# Side-chain substitutions in an antibody Fv directed at a halobacterial monooxygenase

The target was an antibiotic biosynthesis monooxygenase from Halobacteria, with the sequence: MIIVSNHVRIPESHAETFVQRLKTSHGIEDQPGFVELRVLRPIDADGYITMTTWESQEDYEAWKEGAAFERAHADRSAEETFAAPNEVEIHEVVVERSSD

The binder was an antibody Fv, numbered sequentially along each chain, which began as: VH: QVQLVQSGAEVKKPGSSVKVSCKASGGTFDNTAVGWVRQAPGQGLEWVGSVDPDFDTTNYARKFQGRVTITADKSSNIAYMELTSLRFEDTAVYYCARREVGLGGIPPPVRDDESIVWGQGTTVTVSS VL: QSALTQPPSASGSPGQSVTISCTGTYNDPRSLALISWYQQHAGKVPKLMIFEVNKRASGVPDRFSGSKSGNTASLTVSGLQAEDEADYYCSSYDSSLGRTVFGGGTKLTVL

Predicted starting complex, target first:
Amino acid sequence: MIIVSNHVRIPESHAETFVQRLKTSHGIEDQPGFVELRVLRPIDADGYITMTTWESQEDYEAWKEGAAFERAHADRSAEETFAAPNEVEIHEVVVERSSD
Amino acid sequence: QVQLVQSGAEVKKPGSSVKVSCKASGGTFDNTAVGWVRQAPGQGLEWVGSVDPDFDTTNYARKFQGRVTITADKSSNIAYMELTSLRFEDTAVYYCARREVGLGGIPPPVRDDESIVWGQGTTVTVSS
Amino acid sequence: QSALTQPPSASGSPGQSVTISCTGTYNDPRSLALISWYQQHAGKVPKLMIFEVNKRASGVPDRFSGSKSGNTASLTVSGLQAEDEADYYCSSYDSSLGRTVFGGGTKLTVL
Repeated sequence: MIIVSNHVRIPESHAETFVQRLKTSHGIEDQPGFVELRVLRPIDADGYITMTTWESQEDYEAWKEGAAFERAHADRSAEETFAAPNEVEIHEVVVERSSD
Repeated sequence: QVQLVQSGAEVKKPGSSVKVSCKASGGTFDNTAVGWVRQAPGQGLEWVGSVDPDFDTTNYARKFQGRVTITADKSSNIAYMELTSLRFEDTAVYYCARREVGLGGIPPPVRDDESIVWGQGTTVTVSS
Repeated sequence: QSALTQPPSASGSPGQSVTISCTGTYNDPRSLALISWYQQHAGKVPKLMIFEVNKRASGVPDRFSGSKSGNTASLTVSGLQAEDEADYYCSSYDSSLGRTVFGGGTKLTVL
């Protein structure tokens, strides 16, 4: 199980629109191996995170190389929408504990 | 179903401006890019530019930079393309096209033909 | 400017197969995953035939197929029919320009 964190530097003037768009955007739920999506608002951090959880790295890589990933990024000007380039980090979940 | 209806044909003189509208019905411009493509008589398809209506961000083909302005009004579901300093070679059919797009690495819903929808086209004729 | 290169024309007899190529001068291989093919009859709006390299749009016969190898996408029309005579355009996202691009078009003639 892996977590992919996409670090997004969205200007404050675009933040409400960014959150609303992600609430209404769909399609990733249908991808093989997709587990969940969380969009994180900064409290003590430099920016937002779109965080996806996948059953395996192979599932994430297959999605990333597929047309769905490319469609998500087509026809965009990152310089006009974001304050800085997006940064992606990938982590494996090696310990999971939760309250009951 | 989303449909795009464009404004009517226009005849313009060189040096003037034209503003073509593109209204969406049966859907919205949320999570979309609205592109403009033109086709001169007997020529191929040429991308003019696009706008993301959620953010009002634009991307223009270099050939049109400085002469084109593409906008969208989400409240009315109308996108516009304005082309200034018209020349004879700007005579073409101008199409708007709506494509669903993602954000922050999250794709839009995958659908067959509904991933891109074209307007019927607007003929702009530049003549003296 | 990076562009998509198509042959200006192609031809075949009824019942034959014809392949139309679409070659990028430079592209990220992932950008080619959005190759689409449009058919345009004279005086008509373009019609989406193939999207995402090899997926048929609704109502498109299975004799239209798409493929990709390296920096070249291909549209194959098998069982050629008279109504297939049209202009065909490939389209993709050009990551070097940050924009959508079209090929120059291929006029398909049915002999």

The site spanned target helices bearing Phe18, Arg21, Glu70 and Arg71, strand residues such as Val8 and Leu37, and loops around His26 and Asp75. Below, binder residues are marked VH or VL, and unmarked residues belong to the target. Each round modified the best design so far, the incumbent. All structures and effects came from comparing predicted complexes, and none was measured.

## Round 1: VH Ile106→Phe, VH Pro107→Leu and VL Ala33→Lys

In CDR-H3, VH Ile106 lay against target Leu22, Ile28 and Leu37, while VH Pro107 met Ile28, Trp63 and Ala68 and hydrogen-bonded through its backbone to Ser25. VL Ala33 grazed Ala67 and Glu70. With the three substitutions, the binder was expected to bind less tightly, and the starting design stayed. No reliable pose emerged, although larger side chains may have crowded an already filled hydrophobic patch.

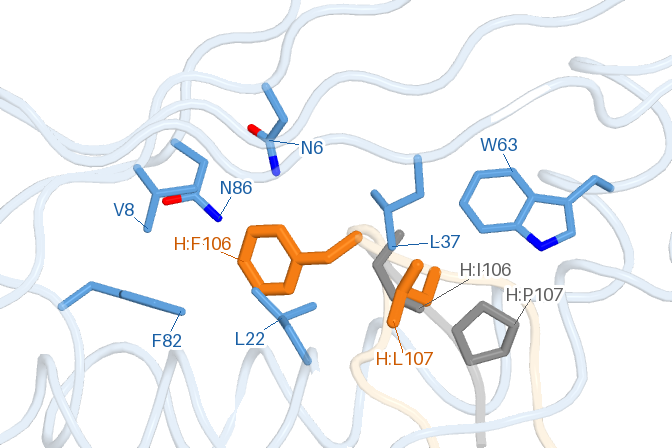
VH Ile106→Phe and VH Pro107→Leu, with old side chains gray, new ones orange and target residues, including Leu22, Leu37 and Trp63, blue. The close-ups each come from a single predicted structure, whose polar contacts are dashed; the text counts only contacts that most of the models share.

## Round 2: VH Gly104→Leu and VL Gly98→Tyr

VH Gly104 made backbone hydrogen bonds to target Asn6 and Thr50, and VL Gly98 brushed Arg76. The doubly substituted variant was predicted to be a better binder than the incumbent, and both substitutions were carried forward.

VH Leu104 settled against Val8, Phe18 and Phe82, whereas VL Tyr98 found no lasting partner. Elsewhere, VH Leu103 lost Phe82 and VL Arg30 gained Glu65. Burial of leucine among nonpolar side chains was the likelier source of the gain, though it was never tested alone.

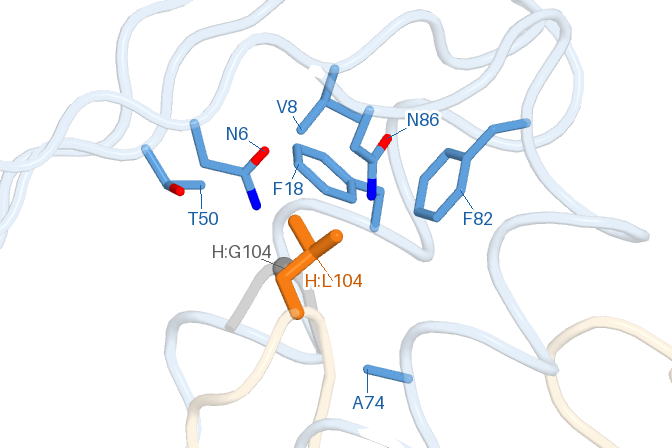
VH Gly104→Leu with target Val8, Phe18, Thr50 and Phe82.

## Round 3: VH Asn31→Gly and VH Phe55→Arg

VH Asn31 hydrogen-bonded to target Arg21 and Thr24, and VH Phe55, in CDR-H2, rested on His14, Thr17, Phe18, Arg21 and Thr81. The paired change hurt predicted binding severely and was discarded. The variant could not be placed with confidence. Plausibly, it sacrificed hydrogen bonds and aromatic packing while bringing a positive charge near Arg21.

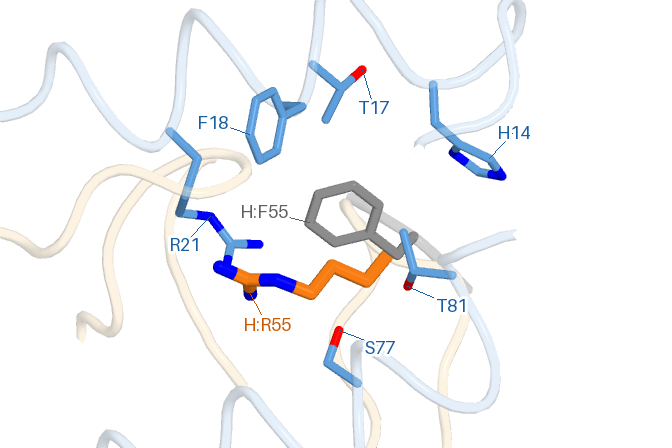
VH Phe55→Arg, overlaid on the earlier pose, with target His14, Phe18 and Arg21.

## Round 4: VH Thr32→Tyr and VL Leu97→Asn

VH Thr32, in CDR-H1, only skimmed target Arg21, and VL Leu97, in CDR-L3, had no consistent contact. In the model, binding after these substitutions moved sharply downward, so the incumbent stood. The pose was uncertain, and the sparse original contacts did not explain the loss.

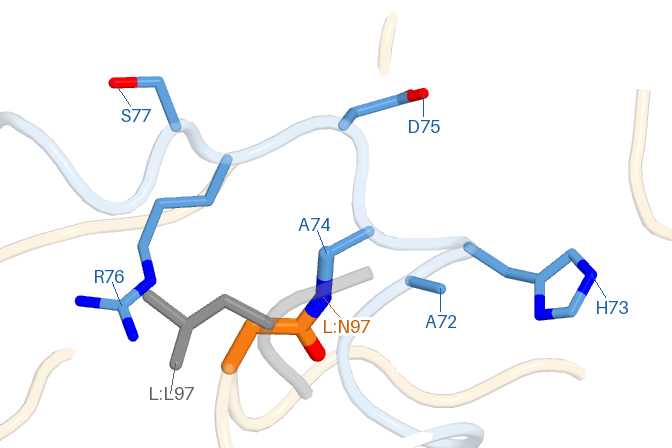
VL Leu97→Asn with the target stretch from Ala72 to Ser77.

## Round 5: VH Asn31→Trp and VL Ser95→Ile

VH Asn31, in CDR-H1, still bonded to target Arg21 and Thr24, while VL Ser95 made no regular contact. Given these substitutions, predicted binding dropped, and neither was kept. No dependable pose was obtained. Neither glycine nor tryptophan reproduces the asparagine amide, which suggested a role for its hydrogen bonds, although each had a companion substitution.

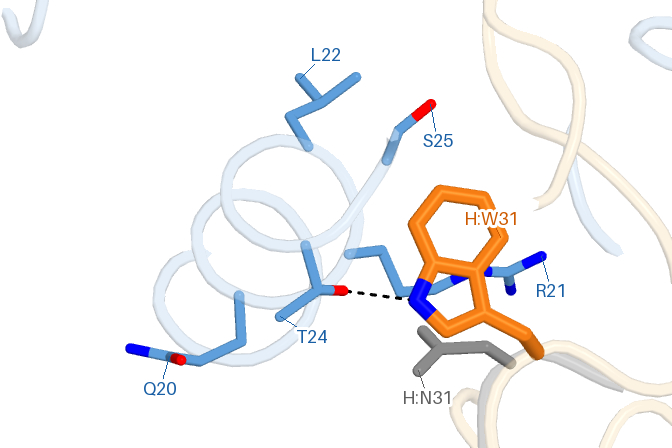
VH Asn31→Trp with target Arg21, Thr24 and Ser25.

## Round 6: VH Leu103→Arg and VL Leu34→His

VH Leu103 leaned on target Phe18 and Arg21, whereas VL Leu34 had no stable contact in this incumbent. When both substitutions were applied, association with the target was predicted to weaken greatly, and they were rejected. The geometry remained unresolved, but arginine would probably have been costly to bury beside an aromatic ring and another arginine.

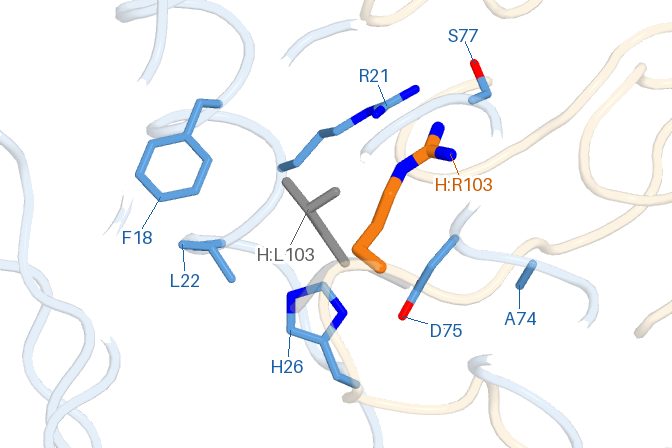
VH Leu103→Arg with target Phe18, Arg21 and Leu22.

## Round 7: VH Thr58→Leu and VL Ala33→Phe

The backbone of VH Thr58 hydrogen-bonded to target Glu80, and VL Ala33, in CDR-L1, lightly touched Glu65. With this pair, the binder was expected to bind far less tightly, leaving the incumbent in place. No pose was trustworthy. Phenylalanine, like lysine earlier, may have been too large for VL position 33, though neither was tried alone.

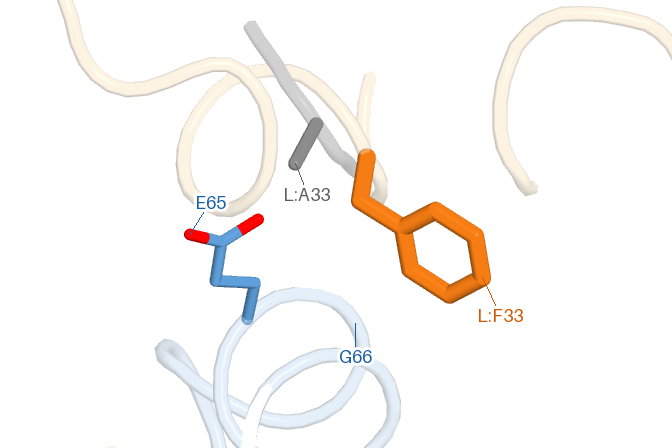
VL Ala33→Phe, overlaid on the earlier pose, with target Glu65 and Gly66.

## Round 8: VH Val101→Asn

VH Val101, in CDR-H3, made only glancing contact with target Arg21. The asparagine variant was a worse predicted binder than the incumbent and was set aside. It gave no reliable pose, but here the loss belonged to one substitution. Because valine touched so little, it may instead have supported the shape of the loop.

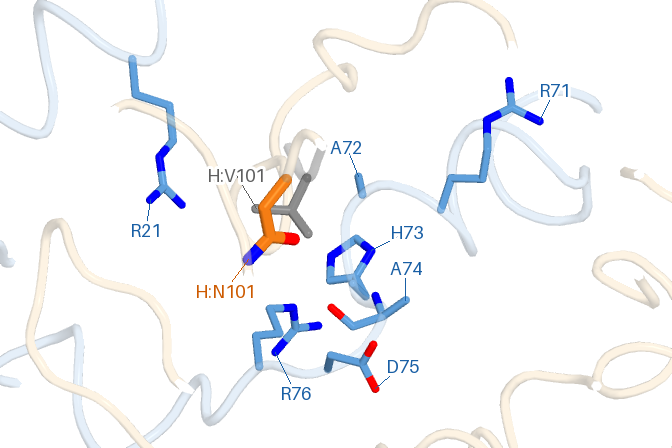
VH Val101→Asn with target Arg21, Asp75 and Arg76.

## Round 9: VH Thr58→Ile and VH Gly105→Ala

VH Thr58 retained its backbone bond to target Glu80, and VH Gly105 just reached Trp63. The change was strongly detrimental to computed binding and was not retained. Without a credible pose, the cause stayed open. An added methyl group may have strained CDR-H3, or VH position 58 may have tolerated isoleucine and leucine poorly.

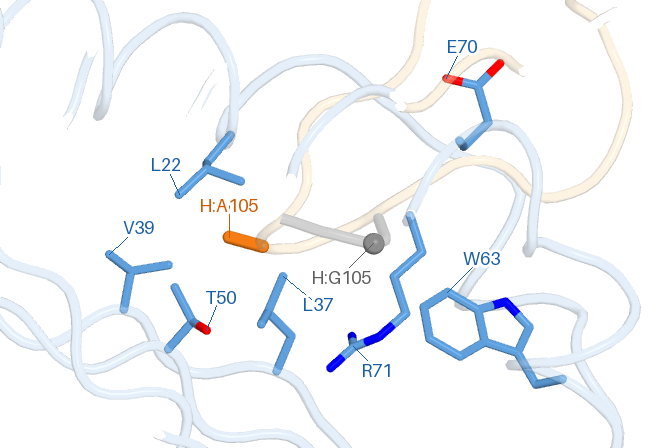
VH Gly105→Ala, overlaid on the earlier pose, with target Leu37, Thr50 and Trp63.

## Round 10: VH Ala33→Ser, VH Pro109→Ser and VL Tyr98→Gly

Neither VH Ala33 nor VL Tyr98 engaged the target steadily, and VH Pro109 grazed His26 and Gly27. Modelled binding moved upward relative to the incumbent, and all three substitutions were adopted, restoring the original VL Gly98.

VH Ser33 now brushed Asp75, VH Ser109 lightly met His26, Gly27 and Arg71, and VL Gly98 had no steady partner. VH Thr57 gained packing and a hydrogen bond with Ser77, VH Phe55 exchanged Thr81 for Ala78, and VL Arg30 lost Glu65. The benefit may therefore have been indirect, through a resettling of CDR-H2, and could not be assigned to one substitution.

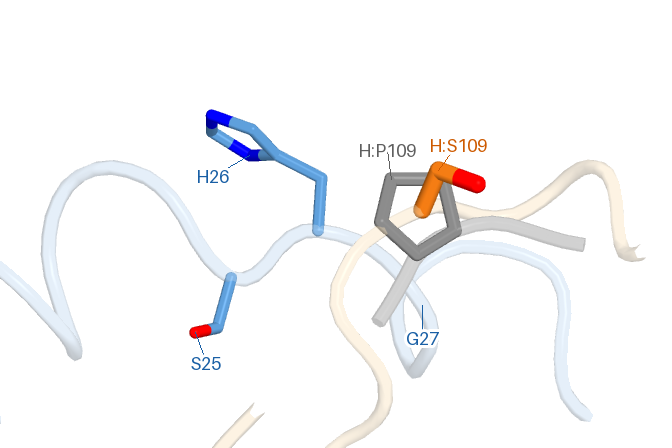
VH Pro109→Ser with target Ser25, His26 and Gly27.

## Round 11: VH Val101→Ile, VH Gly102→Ser and VL Leu34→Phe

VH Val101 skimmed target Arg21 and Asp75, the VH Gly102 backbone hydrogen-bonded to Arg21, and VL Leu34 now lay against Glu70 and Arg71. Given these substitutions, predicted binding fell steeply, and the incumbent remained. No convincing pose was found. All three added bulk, so crowding was a possible cause.

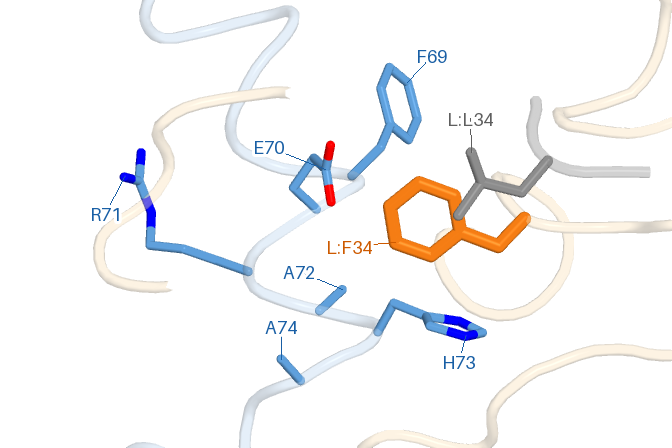
VL Leu34→Phe with target Glu70, Arg71 and Ala74.

## Round 12: VL Leu32→Phe and VL Tyr93→Ile

VL Leu32 had no persistent contact, while VL Tyr93, in CDR-L3, rested on target Ala74 and hydrogen-bonded to its backbone. With both applied, the interaction was predicted to strengthen, and the variant became the incumbent.

VL Ile93 kept the packing on Ala74 without the hydrogen bond, and VL Phe32 made no steady contact. An aliphatic side chain apparently sufficed against alanine, but the contacts did not account for the gain.

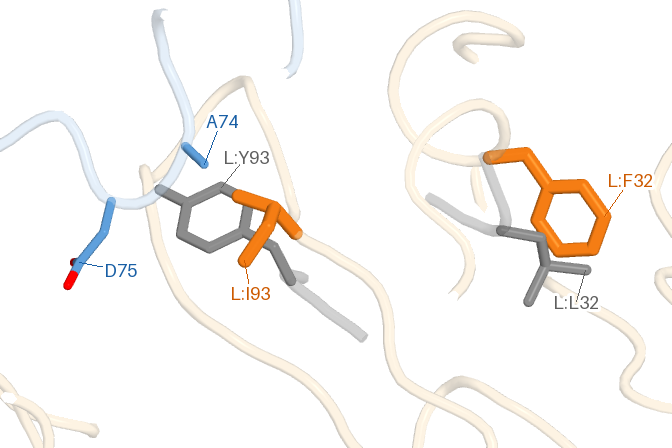
VL Tyr93→Ile and VL Leu32→Phe with target Ala74 and Asp75.

## Round 13: VH Ser33→Asp and VH Ser109→Met

By this stage VH Ser33 packed against and hydrogen-bonded to target Asp75, while VH Ser109 grazed Gly27 and Arg71. With these substitutions, the binder was expected to bind much less tightly, so both serines stayed.

The pose shifted, VH Asp33 lost hold of the target, and VH Met109 lay on Arg21. Despite some new packing elsewhere, the hydrogen bonds from VH Asn31 to Arg21 and VH Thr57 to Ser77 disappeared. Repulsion between VH Asp33 and target Asp75 was a likely cause, although methionine may have contributed.

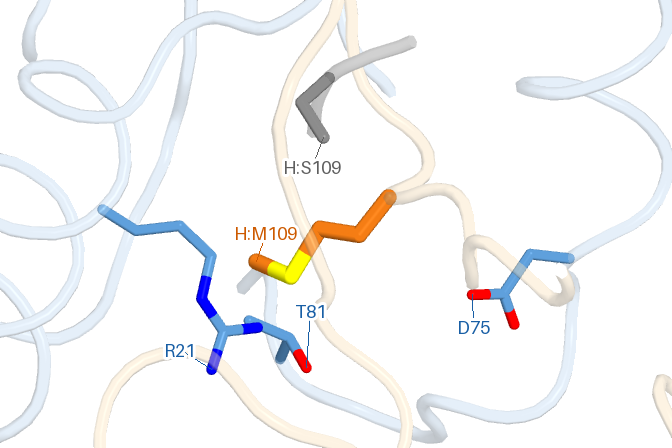
VH Ser109→Met, with the old binder overlaid on the new pose, and target Arg21, Asp75 and Thr81.

## Round 14: VL Ile35→Leu

VL Ile35, in CDR-L1, had no sustained contact with the target. The leucine variant was predicted to be a better binder than the incumbent and replaced it. VL Leu35 likewise made no steady contact, but a hydrogen bond appeared between the backbones of VH Gly102 and target Ala72. Moving the side-chain branch point may have adjusted packing within the Fv and thereby repositioned CDR-H3.

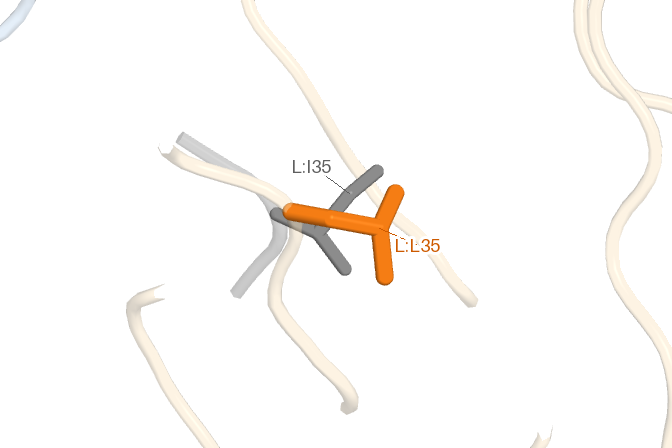
VL Ile35→Leu, with no target residue near enough to be drawn.

## Round 15: VH Ser50→Phe, VH Leu104→Ser and VL Leu34→His

VH Ser50 hydrogen-bonded to target Asp75, VH Leu104 sat among Val8, Phe18, Thr50 and Phe82, and VL Leu34 met Glu70 and Arg71. The combined change badly hurt predicted binding and was discarded.

In a shifted pose, VH Phe50 lay on Asp75 and Ser77 without the hydrogen bond, VH Ser104 merely brushed Arg71, Asp75, Ala78 and Phe82, and VL His34 kept only Glu70. VH Phe55 also lost Phe18, which VH Ile106 took up. Losing both a hydrophobic anchor and a polar partner for Asp75 probably mattered, but their shares were inseparable.

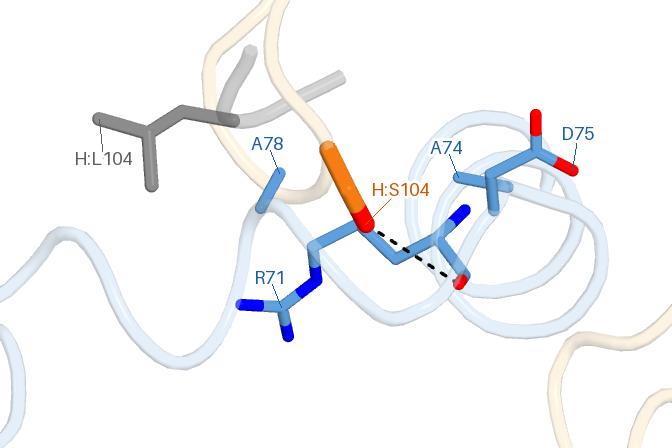
VH Leu104→Ser, with the old binder overlaid on the new pose, and target Arg71, Asp75 and Ala78.

## The resulting design

The best design was the incumbent from round 14: VH: QVQLVQSGAEVKKPGSSVKVSCKASGGTFDNTSVGWVRQAPGQGLEWVGSVDPDFDTTNYARKFQGRVTITADKSSNIAYMELTSLRFEDTAVYYCARREVGLLGIPPSVRDDESIVWGQGTTVTVSS VL: QSALTQPPSASGSPGQSVTISCTGTYNDPRSFALLSWYQQHAGKVPKLMIFEVNKRASGVPDRFSGSKSGNTASLTVSGLQAEDEADYYCSSIDSSLGRTVFGGGTKLTVL

It carried VH Ala33→Ser, VH Gly104→Leu, VH Pro109→Ser, VL Leu32→Phe, VL Ile35→Leu and VL Tyr93→Ile. Its predicted binding was far better than that of the starting Fv, and its interface was modelled with confidence.

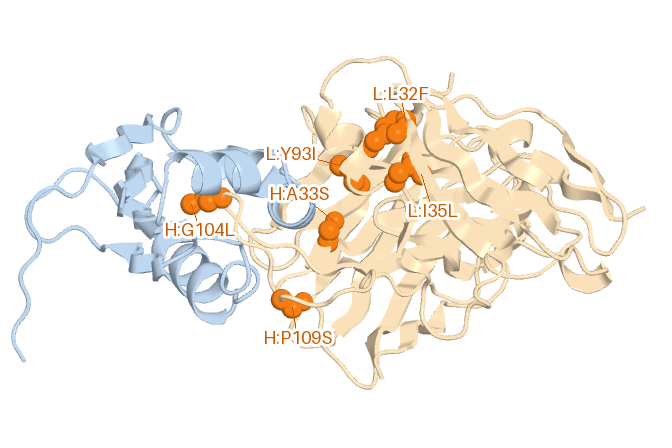
The whole final complex, with the target pale blue, the binder pale orange and side chains differing from the start as orange spheres.

## What the predictions favored

The predictions favored a hydrophobic CDR-H3, with VH Leu103 on target Phe18, VH Leu104 among Val8, Phe18 and Phe82, and VH Ile106 against Ile28 and Leu37. VH Val101, VH Gly102, VH Gly105 and VH Pro107 were retained, perhaps for loop shape. Target Arg21 was served by the amide of VH Asn31, salt bridges from VH Asp52 and VH Asp54, and the ring of VH Phe55. Small hydroxyl side chains suited the polar stretch nearby, with VH Ser33 and VH Ser50 at Asp75 and VH Thr57 at Ser77. VL Ala33, VL Leu34 and VL Ile93 supplied aliphatic packing, and VL Glu52 paired with Arg71.

Disfavored variants placed arginine near Arg21, aspartate near Asp75, polar residues at hydrophobic CDR-H3 positions, or extra bulk at VH Gly105, VH Ile106 and VL Ala33. Most of these preferences were inferred from grouped substitutions. Only valine over asparagine at VH position 101 and leucine over isoleucine at VL position 35 were isolated, and both showed that residues with little target contact could still alter predicted binding.